Editing a Minibinder Against a PH Domain-Containing Protein, One Round at a Time

The target is a PH domain-containing protein from Bilateria, and a 63-residue minibinder is edited against it, each edit being tried on the best design so far, the incumbent.

Target sequence: IHIKYVRVSQNRPLTRYLPTKDPTLDLVTFITSCGHNVDQCRHVMMTSSSCRGLLTKMTEGLGGRMRSWKKRWFVFDRSKKCLSYYVDSKESKPPRNIIYFQSIEDVFVDHLHQVNSPTPQLTFCLKTFDRMYYFVAASSDAMRIWIDVLFTGAEGHQNFL

Starting binder: MTERAEILSAIWRFLKRVYRRTVAEEKEAERAGDTKRAEELSGKVKRLKAALHQTIKEINEAQ

Predicted starting complex, target first:
């Protein structure tokens, strides 16, 4: 990892190079170098190229009229270059959605608290070119890990000028 | 990274700029009360969004 990344508060895109295109990135090594103890976090399952776990995701009803929060099984996969989510951890049915790395622009803690999260202090955002996703993590450690993990897939960030 | 993926990525970045501009124009038309223009731009936004999602899928398949 040859460039330190920097977070900009309040929904601004990151302005520094990210290690998103490094084909040799070992996810466990990178996340450990960020100061996380992945083995101690019971809410994530991580390999050299993937991260799996439950997150609670904001959903909207038909026509966008009703918001609810649904638990989903998330699979971050650097070999497939996507984040997918499933109804359960068996991954036996097609994913409900696939978020390709190219679409991911930013990942950050939700400081605005405008979405009626069940746990605002554990809520973070994934910004894609056309949507803002809101997630609630199982713990503070899990939230911080997921943010840094998703950051390695933020290929839509402006560092590809 | 393949040459095809690099070309598709350049196209995608161009389409994203057009998409962002079109969204801004739609919002301006809505603020101005120009309902006909806003509806036309909304249709263009939807088509651009679909094209962007398809292009991302193709980039992923080319890598």
């Amino acid at each position: 990892i040859h460039i330190k990344y920097v977070r900009v508060s309040q929904n601004r895109p990151l302005t520094r190079y990210l290690p998103t295109k490094d084909p040799t990135l070992d996810l466990v090594t990178f996340i450990t170098s960020c100061g996380h103890n992945v083995d101690q976090c019971r809410h994530v399952m991580m390999t050299s190229s993937s991260c799996r776990g439950l997150l609670t995701k904001m959903t909207e009803g038909l026509g966008g009229r009703m918001r609810s929060w649904k638990k989903r099984w998330f699979v971050f996969d650097r070999s497939k270059k996507c984040l997918s989510y499933y109804v359960d951890s068996k991954e036996s049915k097609p994913p409900r959605n696939i978020i390709y790395f190219q679409s991911i622009e930013d990942v950050f803690v939700d400081h605005l608290h405008q979405v009626n999260s069940p746990t605002p202090q554990l809520t973070f955002c994934l910004k894609t070119f056309d949507r803002m996703y809101y997630f609630v993590a199982a713990s503070s450690d899990a939230m911080r890990i997921w943010i840094d993990v998703l950051f390695t897939g933020a290929e839509g960030h402006q560092n590809f000028l | 990274m393949t040459e095809r993926a690099e070309i598709l990525s350049a196209i995608w970045r161009f389409l994203k700029r057009v998409y962002r501009r079109t969204v801004a124009e739609e919002k301006e038309a809505e603020r101005a009360g120009d309902t006909k223009r806003a509806e036309e731009l909304s249709g263009k936004v939807k088509r651009l969004k679909a094209a962007l999602h398809q292009t991302i899928k193709e980039i992923n398949e080319a890598q």

Everything here is computed rather than measured: the structures are models, and each verdict comes from an interface score given by a structure prediction model, not from a binding assay.

The first round changes the binder's leucine 52 to phenylalanine. Given this edit, the model would expect binding that is greatly diminished. Leu52 sits on the binder's second helix, where it rests against the target's Phe129. The new phenylalanine still touches Phe129, but its neighbors shift. The binder's His53 loses a hydrogen bond to the target's Asp130, and Ile56 loses its contacts with Ser103 and Phe129. Some contacts appear in exchange, including a salt bridge from the binder's Lys49 to Asp130, yet they don't make up the difference. A likely reason is size: the bulkier ring may not fit where leucine did. The starting design stays the incumbent.

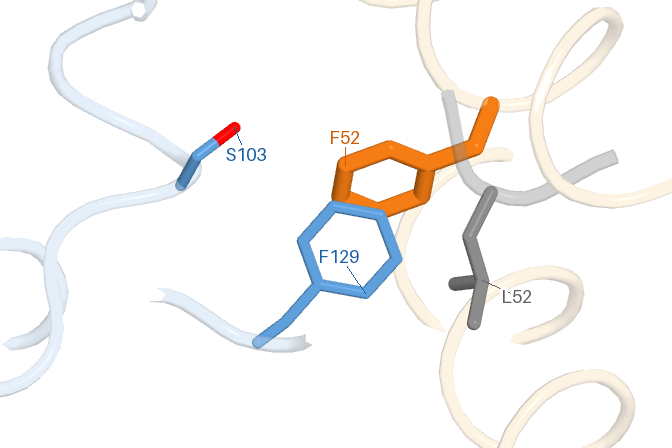
Leucine 52 to phenylalanine, with the old side chain in gray, the new one in orange and the target's Ser103 and Phe129 in blue. These views use one predicted model apiece and draw its polar contacts as dashes; a bond that most other predictions lack is treated as absent in the text.

The next round changes the binder's lysine 49 to arginine. The binder is altered by this edit, and its predicted grip on the target is thereby tightened. Residue 49 is on the second helix, facing the target's Asp130. In the starting model lysine lies against that aspartate without forming a salt bridge; arginine keeps the contact and adds the salt bridge. The binder's Tyr19 also reaches Asp130 now, while Ile56 loses touch with Phe129 and Gln63 with Lys81. The gain probably comes from pairing a positive side chain more firmly with a negative one. Arginine 49 is carried forward, and this design is the new incumbent.

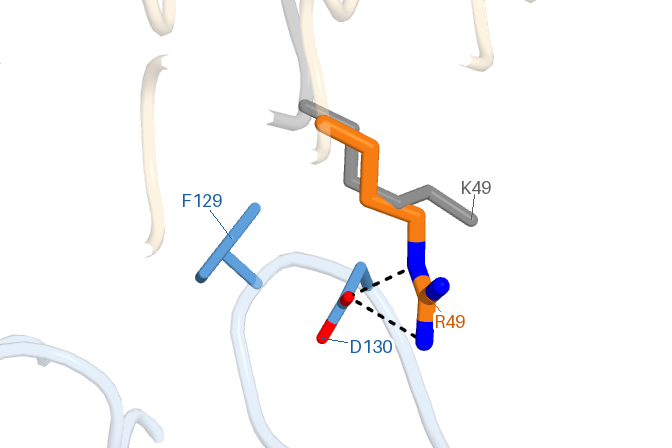
Lysine 49 to arginine, shown with the target's Phe129 and Asp130.

Now the binder's histidine 53 becomes valine. Under this edit, the predicted affinity of the binder moves sharply downward. His53, on the second helix, does two jobs in the incumbent: it lies against the target's Phe129 and hydrogen-bonds to Asp130. Valine can't make that hydrogen bond, and it is small enough that little contact with Phe129 remains. Arg49 picks up some contact with Phe129, which isn't enough to compensate. The loss plausibly reflects both missing polarity and missing bulk. The incumbent stands.

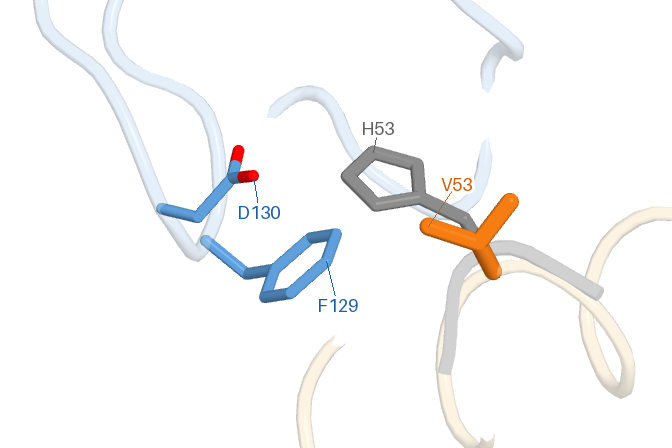
Histidine 53 to valine, shown with the target's Phe129 and Asp130.

Near the end of the second helix, the binder's asparagine 60 is changed to arginine. The predicted affinity conferred by this edit trails that of the incumbent. Asn60 rests against the target's Tyr100. Arginine keeps that contact and even gains a hydrogen bond to the backbone of the target's Lys80, so on paper the residue does more than before. Elsewhere, the binder's Ile56 loses its contact with Ser103. One possible reason is charge, since the newcomer is positive and sits close to a lysine, but the contacts alone don't settle it. Asparagine stays.

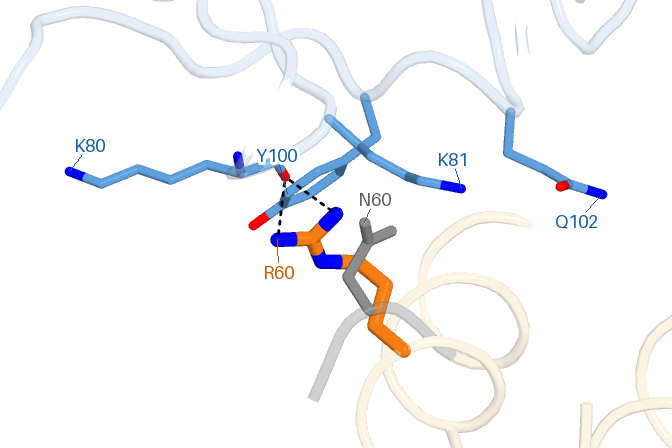
Asparagine 60 to arginine, shown with the target's Lys80, Lys81, Tyr100 and Gln102.

The following round turns to the first helix and changes the binder's lysine 16 to asparagine. Given this edit, the model would expect binding that is essentially unaltered. Lys16 forms a salt bridge with the target's Glu105. Asparagine is shorter and uncharged, so the salt bridge goes, leaving only slight contact with Phe129. The binder's Ile56 does regain contact with Phe129. The salt bridge seems to contribute little to the prediction, perhaps because the binder's Arg20 also pairs with Glu105. With no improvement, the incumbent keeps its lysine.

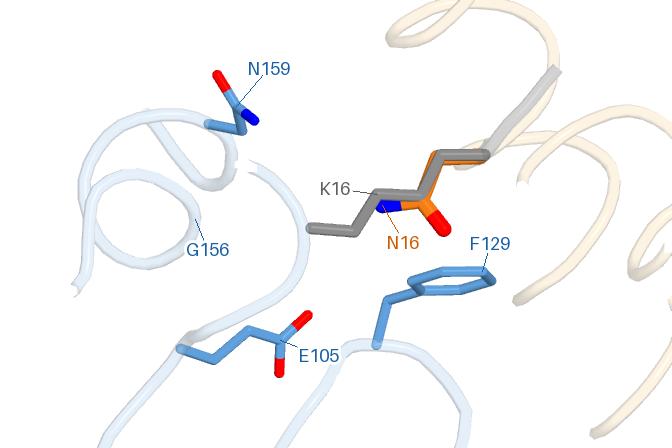
Lysine 16 to asparagine, shown with the target's Glu105, Phe129, Gly156 and Asn159.

Position 52 comes up again, this time with the binder's leucine 52 changed to tyrosine. The binder is altered by this edit, and its predicted grip on the target is thereby greatly loosened. Tyrosine keeps the contact with the target's Phe129 and adds both contact and a hydrogen bond with Asp130. Around it, though, the binder's Trp12 and His53 let go of Phe129, and Lys16 loses its salt bridge with Glu105. As with phenylalanine, the likely trouble is a large ring in a space that suits leucine, and a new hydrogen bond doesn't rescue it. Leucine stays.

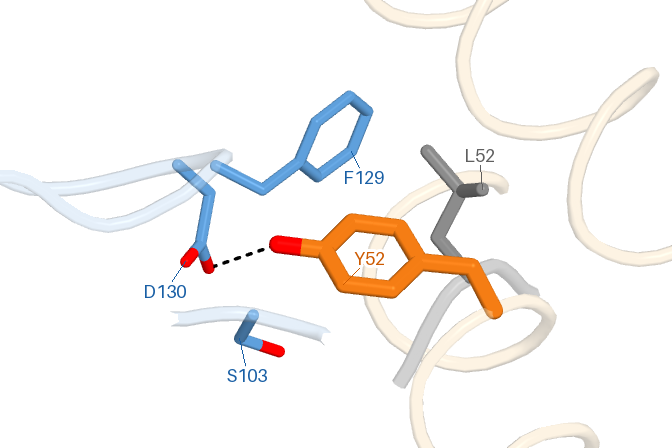
Leucine 52 to tyrosine, shown with the target's Ser103, Phe129 and Asp130.

Next, the binder's isoleucine 56 becomes threonine. Under this edit, the predicted affinity of the binder moves downward. Ile56 sits on the second helix against the target's Tyr100, Gln102 and Ser103. Threonine holds on to Tyr100 and Gln102 but loses Ser103, and the binder's Trp12 loses its contact with Phe129. Threonine is close to isoleucine in shape but smaller and more polar, so it probably offers less greasy surface to Tyr100. The incumbent stands.

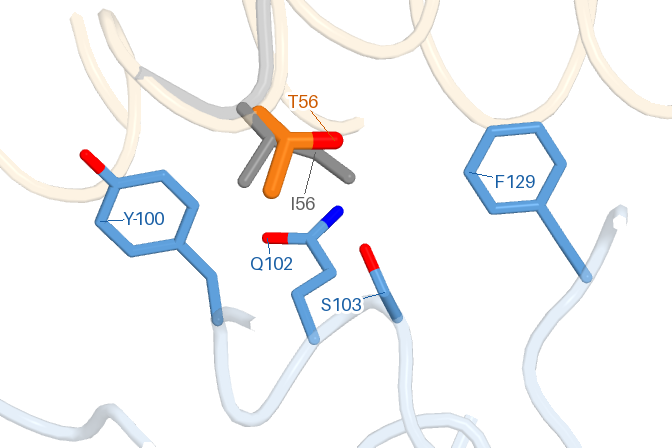
Isoleucine 56 to threonine, shown with the target's Tyr100, Gln102, Ser103 and Phe129.

The same position is tried with a much larger side chain: the binder's isoleucine 56 to tyrosine. The predicted affinity conferred by this edit trails far behind that of the incumbent. Here the model no longer places the binder on the target with any confidence, so there are no new contacts worth reading. What is at stake is clear from the old ones, with Tyr100, Gln102 and Ser103 all met by isoleucine. A bulky ring may simply be too big for this spot. Isoleucine remains.

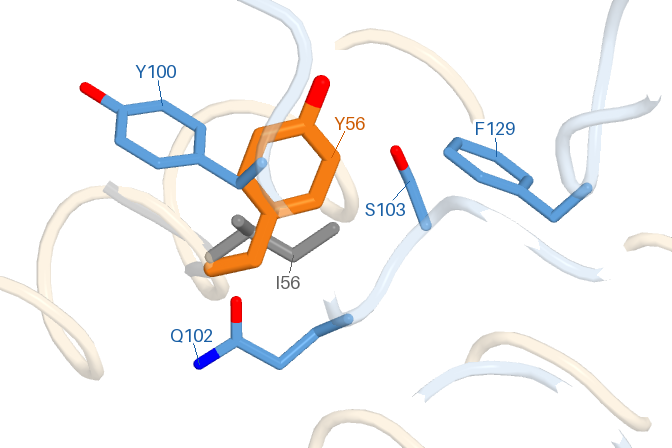
Isoleucine 56 to tyrosine, shown with the target's Tyr100, Gln102, Ser103 and Phe129.

Attention returns to the binder's residue 49, where arginine is changed to methionine. Given this edit, the model would expect binding that is diminished. Arg49 both touches the target's Asp130 and forms a salt bridge with it. Methionine is long and flexible enough to keep touching the aspartate, but it has no charge, so the salt bridge disappears. No other contact changes stand out, which makes this a fairly clean comparison: the lost charge pairing is the likeliest reason. Arginine 49 stays in the incumbent.

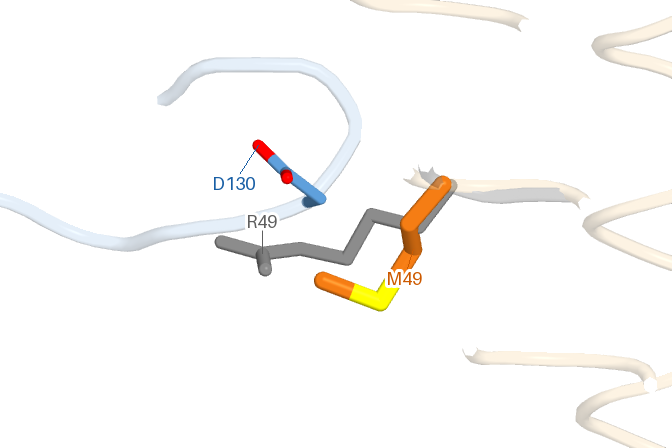
Arginine 49 to methionine, shown with the target's Asp130.

On the first helix, the binder's arginine 20 is changed to asparagine. The binder is altered by this edit, yet its predicted grip on the target is kept about as it was. Arg20 forms a salt bridge with the target's Glu105 and hydrogen-bonds to the backbone of Phe129, while also sitting near the like-charged Lys127. Asparagine keeps no lasting contact with the target at all. That so much can vanish at so little predicted cost suggests these polar contacts are weak contributors, perhaps offset in part by repulsion from Lys127. The incumbent is unchanged.

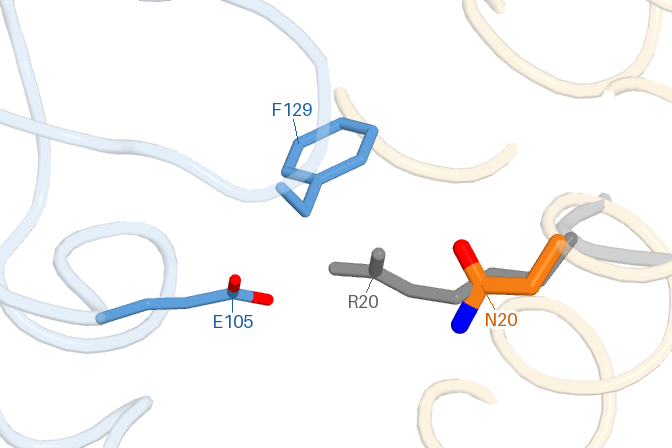
Arginine 20 to asparagine, shown with the target's Glu105 and Phe129.

The same residue is then given a greasy side chain: the binder's arginine 20 to phenylalanine. Under this edit, the predicted affinity of the binder moves downward. The salt bridge with the target's Glu105 and the hydrogen bond to the backbone of Phe129 are lost, and in their place the new ring rests against Phe129. Losing the polar contacts can't be the whole story, because asparagine lost them too without harm. The large nonpolar ring itself is the more likely problem at this spot. Arginine 20 stays.

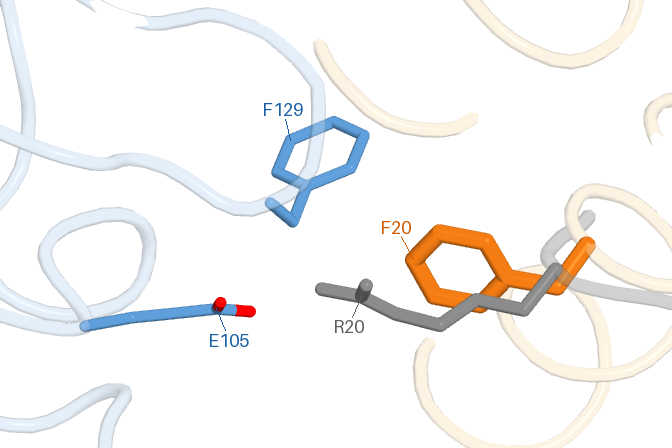
Arginine 20 to phenylalanine, shown with the target's Glu105 and Phe129.

The next edit changes the binder's arginine 13, also on the first helix, to alanine. The predicted affinity conferred by this edit roughly equals that of the incumbent. Arg13 makes no lasting contact with the target, and neither does the alanine that replaces it. Trimming a long charged side chain to a short one therefore removes nothing the interface was using, which fits the flat result. The incumbent carries on with its arginine.

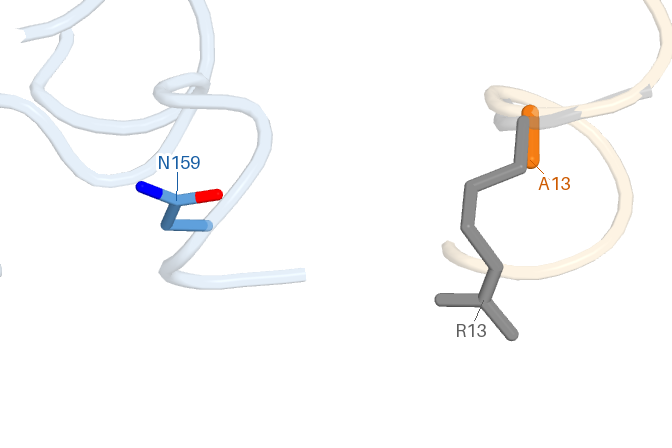
Arginine 13 to alanine, shown with the target's Asn159.

Position 20 is visited again, with the binder's arginine 20 changed to histidine. Given this edit, the model would expect binding that is much the same. Histidine gives up the salt bridge with the target's Glu105 and the hydrogen bond to the backbone of Phe129, keeping only a light touch on Phe129. Like asparagine, it is polar and smaller than arginine, and the position seems to tolerate that. A ring alone is evidently not the issue here; phenylalanine's greasiness may matter more. Arginine stays.

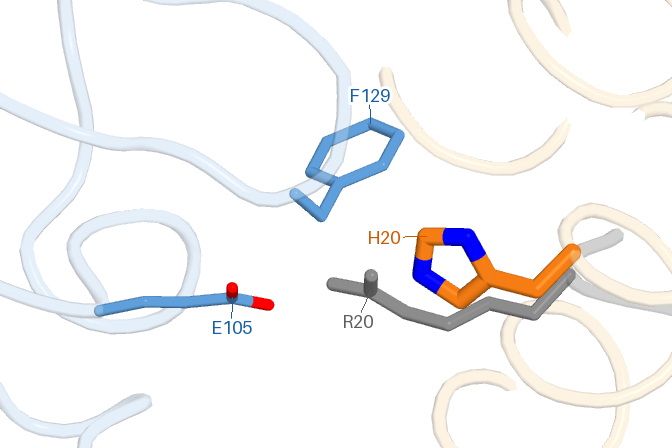
Arginine 20 to histidine, shown with the target's Glu105 and Phe129.

The binder's leucine 52 is once more changed to phenylalanine, now with arginine 49 in place. The binder is altered by this edit, and its predicted grip on the target is again greatly loosened. The new ring still meets the target's Phe129, but three neighbors lose contacts: Trp12 with Phe129, Ile56 with Ser103, and Asn60 with Tyr100. The stronger residue at 49 doesn't make phenylalanine acceptable, and excess bulk remains the simplest explanation. The incumbent holds.

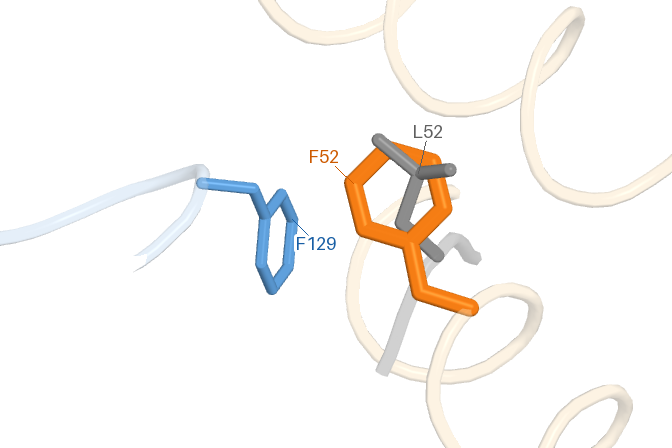
Leucine 52 to phenylalanine in the later incumbent, shown with the target's Phe129.

The binder's histidine 53 is now changed to leucine. Under this edit, the predicted affinity of the binder moves downward. Leucine keeps the contact with the target's Phe129 that valine mostly lost, but it can't replace the hydrogen bond to Asp130. The binder's Ile56 gains contact with Phe129 while Trp12 loses it. The drop is smaller than valine's, which suggests that bulk against Phe129 recovers part of what histidine provides, and the polar contact accounts for some of the rest. Histidine stays.

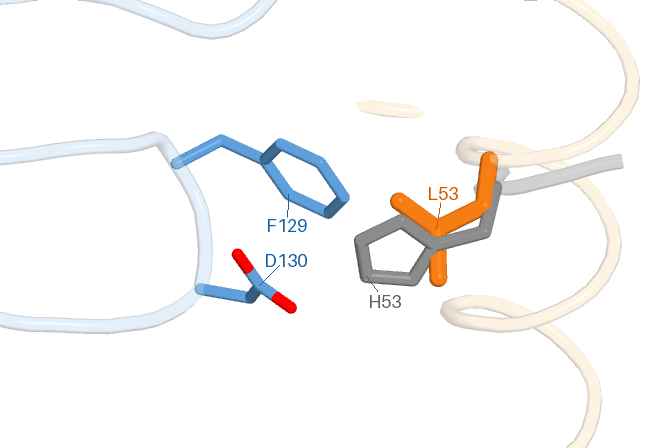
Histidine 53 to leucine, shown with the target's Phe129 and Asp130.

Back at position 56, the binder's isoleucine 56 is changed to leucine. The predicted affinity conferred by this edit exceeds that of the incumbent. Leucine keeps the contacts with the target's Tyr100 and Gln102 and gives up Ser103. On the first helix, the binder's Ser9 gains a hydrogen bond to Gln102. The two side chains are equally greasy and differ only in branching, so a slightly better fit is a reasonable guess, though the contacts don't prove it. Leucine 56 joins arginine 49 in the new incumbent.

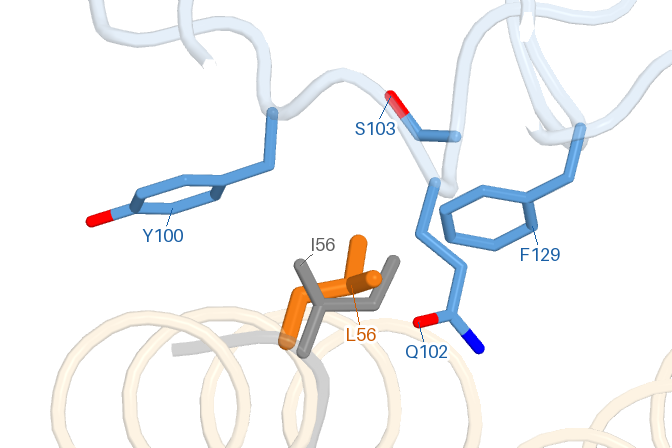
Isoleucine 56 to leucine, shown with the target's Tyr100, Gln102, Ser103 and Phe129.

The next edit reverses a charge, changing the binder's lysine 27 to glutamate. Given this edit, the model would expect binding that is about as before. Lys27 is on the first helix and has no lasting contact with the target, and glutamate has none either. Even a swap from positive to negative appears to matter little this far from the target's surface. The incumbent keeps its lysine.

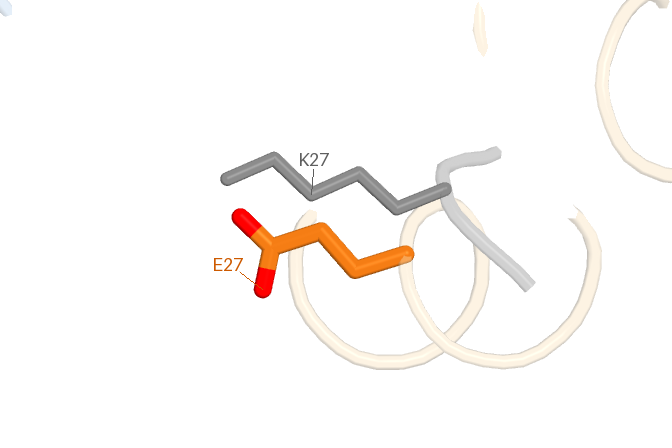
Lysine 27 to glutamate, with no target residue close enough to be drawn.

Finally, the binder's arginine 20 is changed to lysine. The binder is altered by this edit, but its predicted grip on the target is kept nearly as it was. Lysine preserves the positive charge and the salt bridge with the target's Glu105, and it adds contact with Phe129 and a hydrogen bond to that residue's backbone. These extras bring no predicted gain, in keeping with how little the polar replacements at this position changed. Arginine 20 remains.

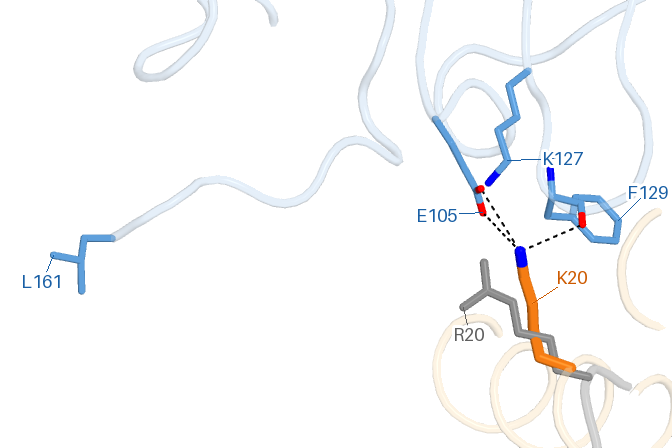
Arginine 20 to lysine, shown with the target's Glu105, Lys127, Phe129 and Leu161.

The overall best is therefore the starting design with two edits, lysine 49 to arginine and isoleucine 56 to leucine. Together they are predicted to bind far better than the start.

Final binder: MTERAEILSAIWRFLKRVYRRTVAEEKEAERAGDTKRAEELSGKVKRLRAALHQTLKEINEAQ

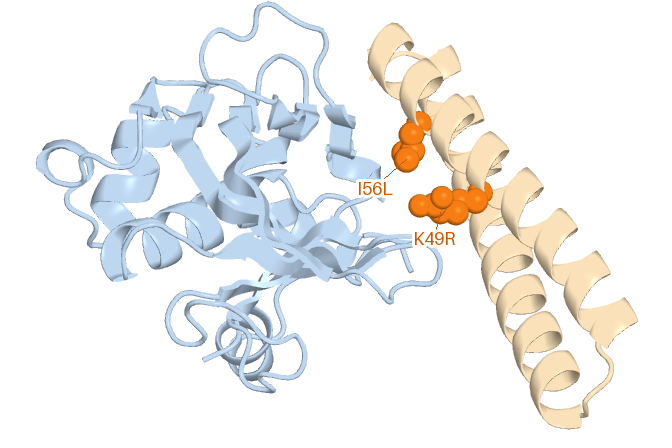
The whole final complex, with the target in pale blue, the binder in pale orange and the side chains that differ from the start as orange spheres.

What does this target want from a binder? The predictions favor a second helix that carries most of the burden. At its center, position 52 should be leucine against the target's Phe129; the larger rings of phenylalanine and tyrosine are both heavily penalized. Beside it, position 53 favors histidine, which combines contact with Phe129 and a hydrogen bond to Asp130. Leucine keeps only the first and falls behind, and valine keeps little of either and falls further.

Position 49 favors a positive charge facing Asp130, with arginine ahead of both lysine and methionine. Position 56 favors a greasy, unringed side chain of medium size against Tyr100 and Gln102: leucine first, then isoleucine, with threonine weaker and tyrosine worst. Position 60 favors asparagine over arginine, though why is less certain.

The first helix is more forgiving where it was tested. Its salt bridges to Glu105 look optional: position 16 accepts asparagine, and position 20 accepts asparagine, histidine or lysine, but not the greasy phenylalanine. Positions 13 and 27, away from the target, tolerate the changes tried and offer little to gain. Trp12 and Tyr19 also lie against Phe129 in the final model, but neither was varied, so their importance remains untested.

The broader lesson is to judge an edit by more than its own new contacts. Several edits here gain a hydrogen bond or keep their main contact and still lose ground in the predictions. Around Phe129 and Tyr100, the predictions favor side chains that fit over larger ones that merely touch more, and a charge placed where the target has its opposite.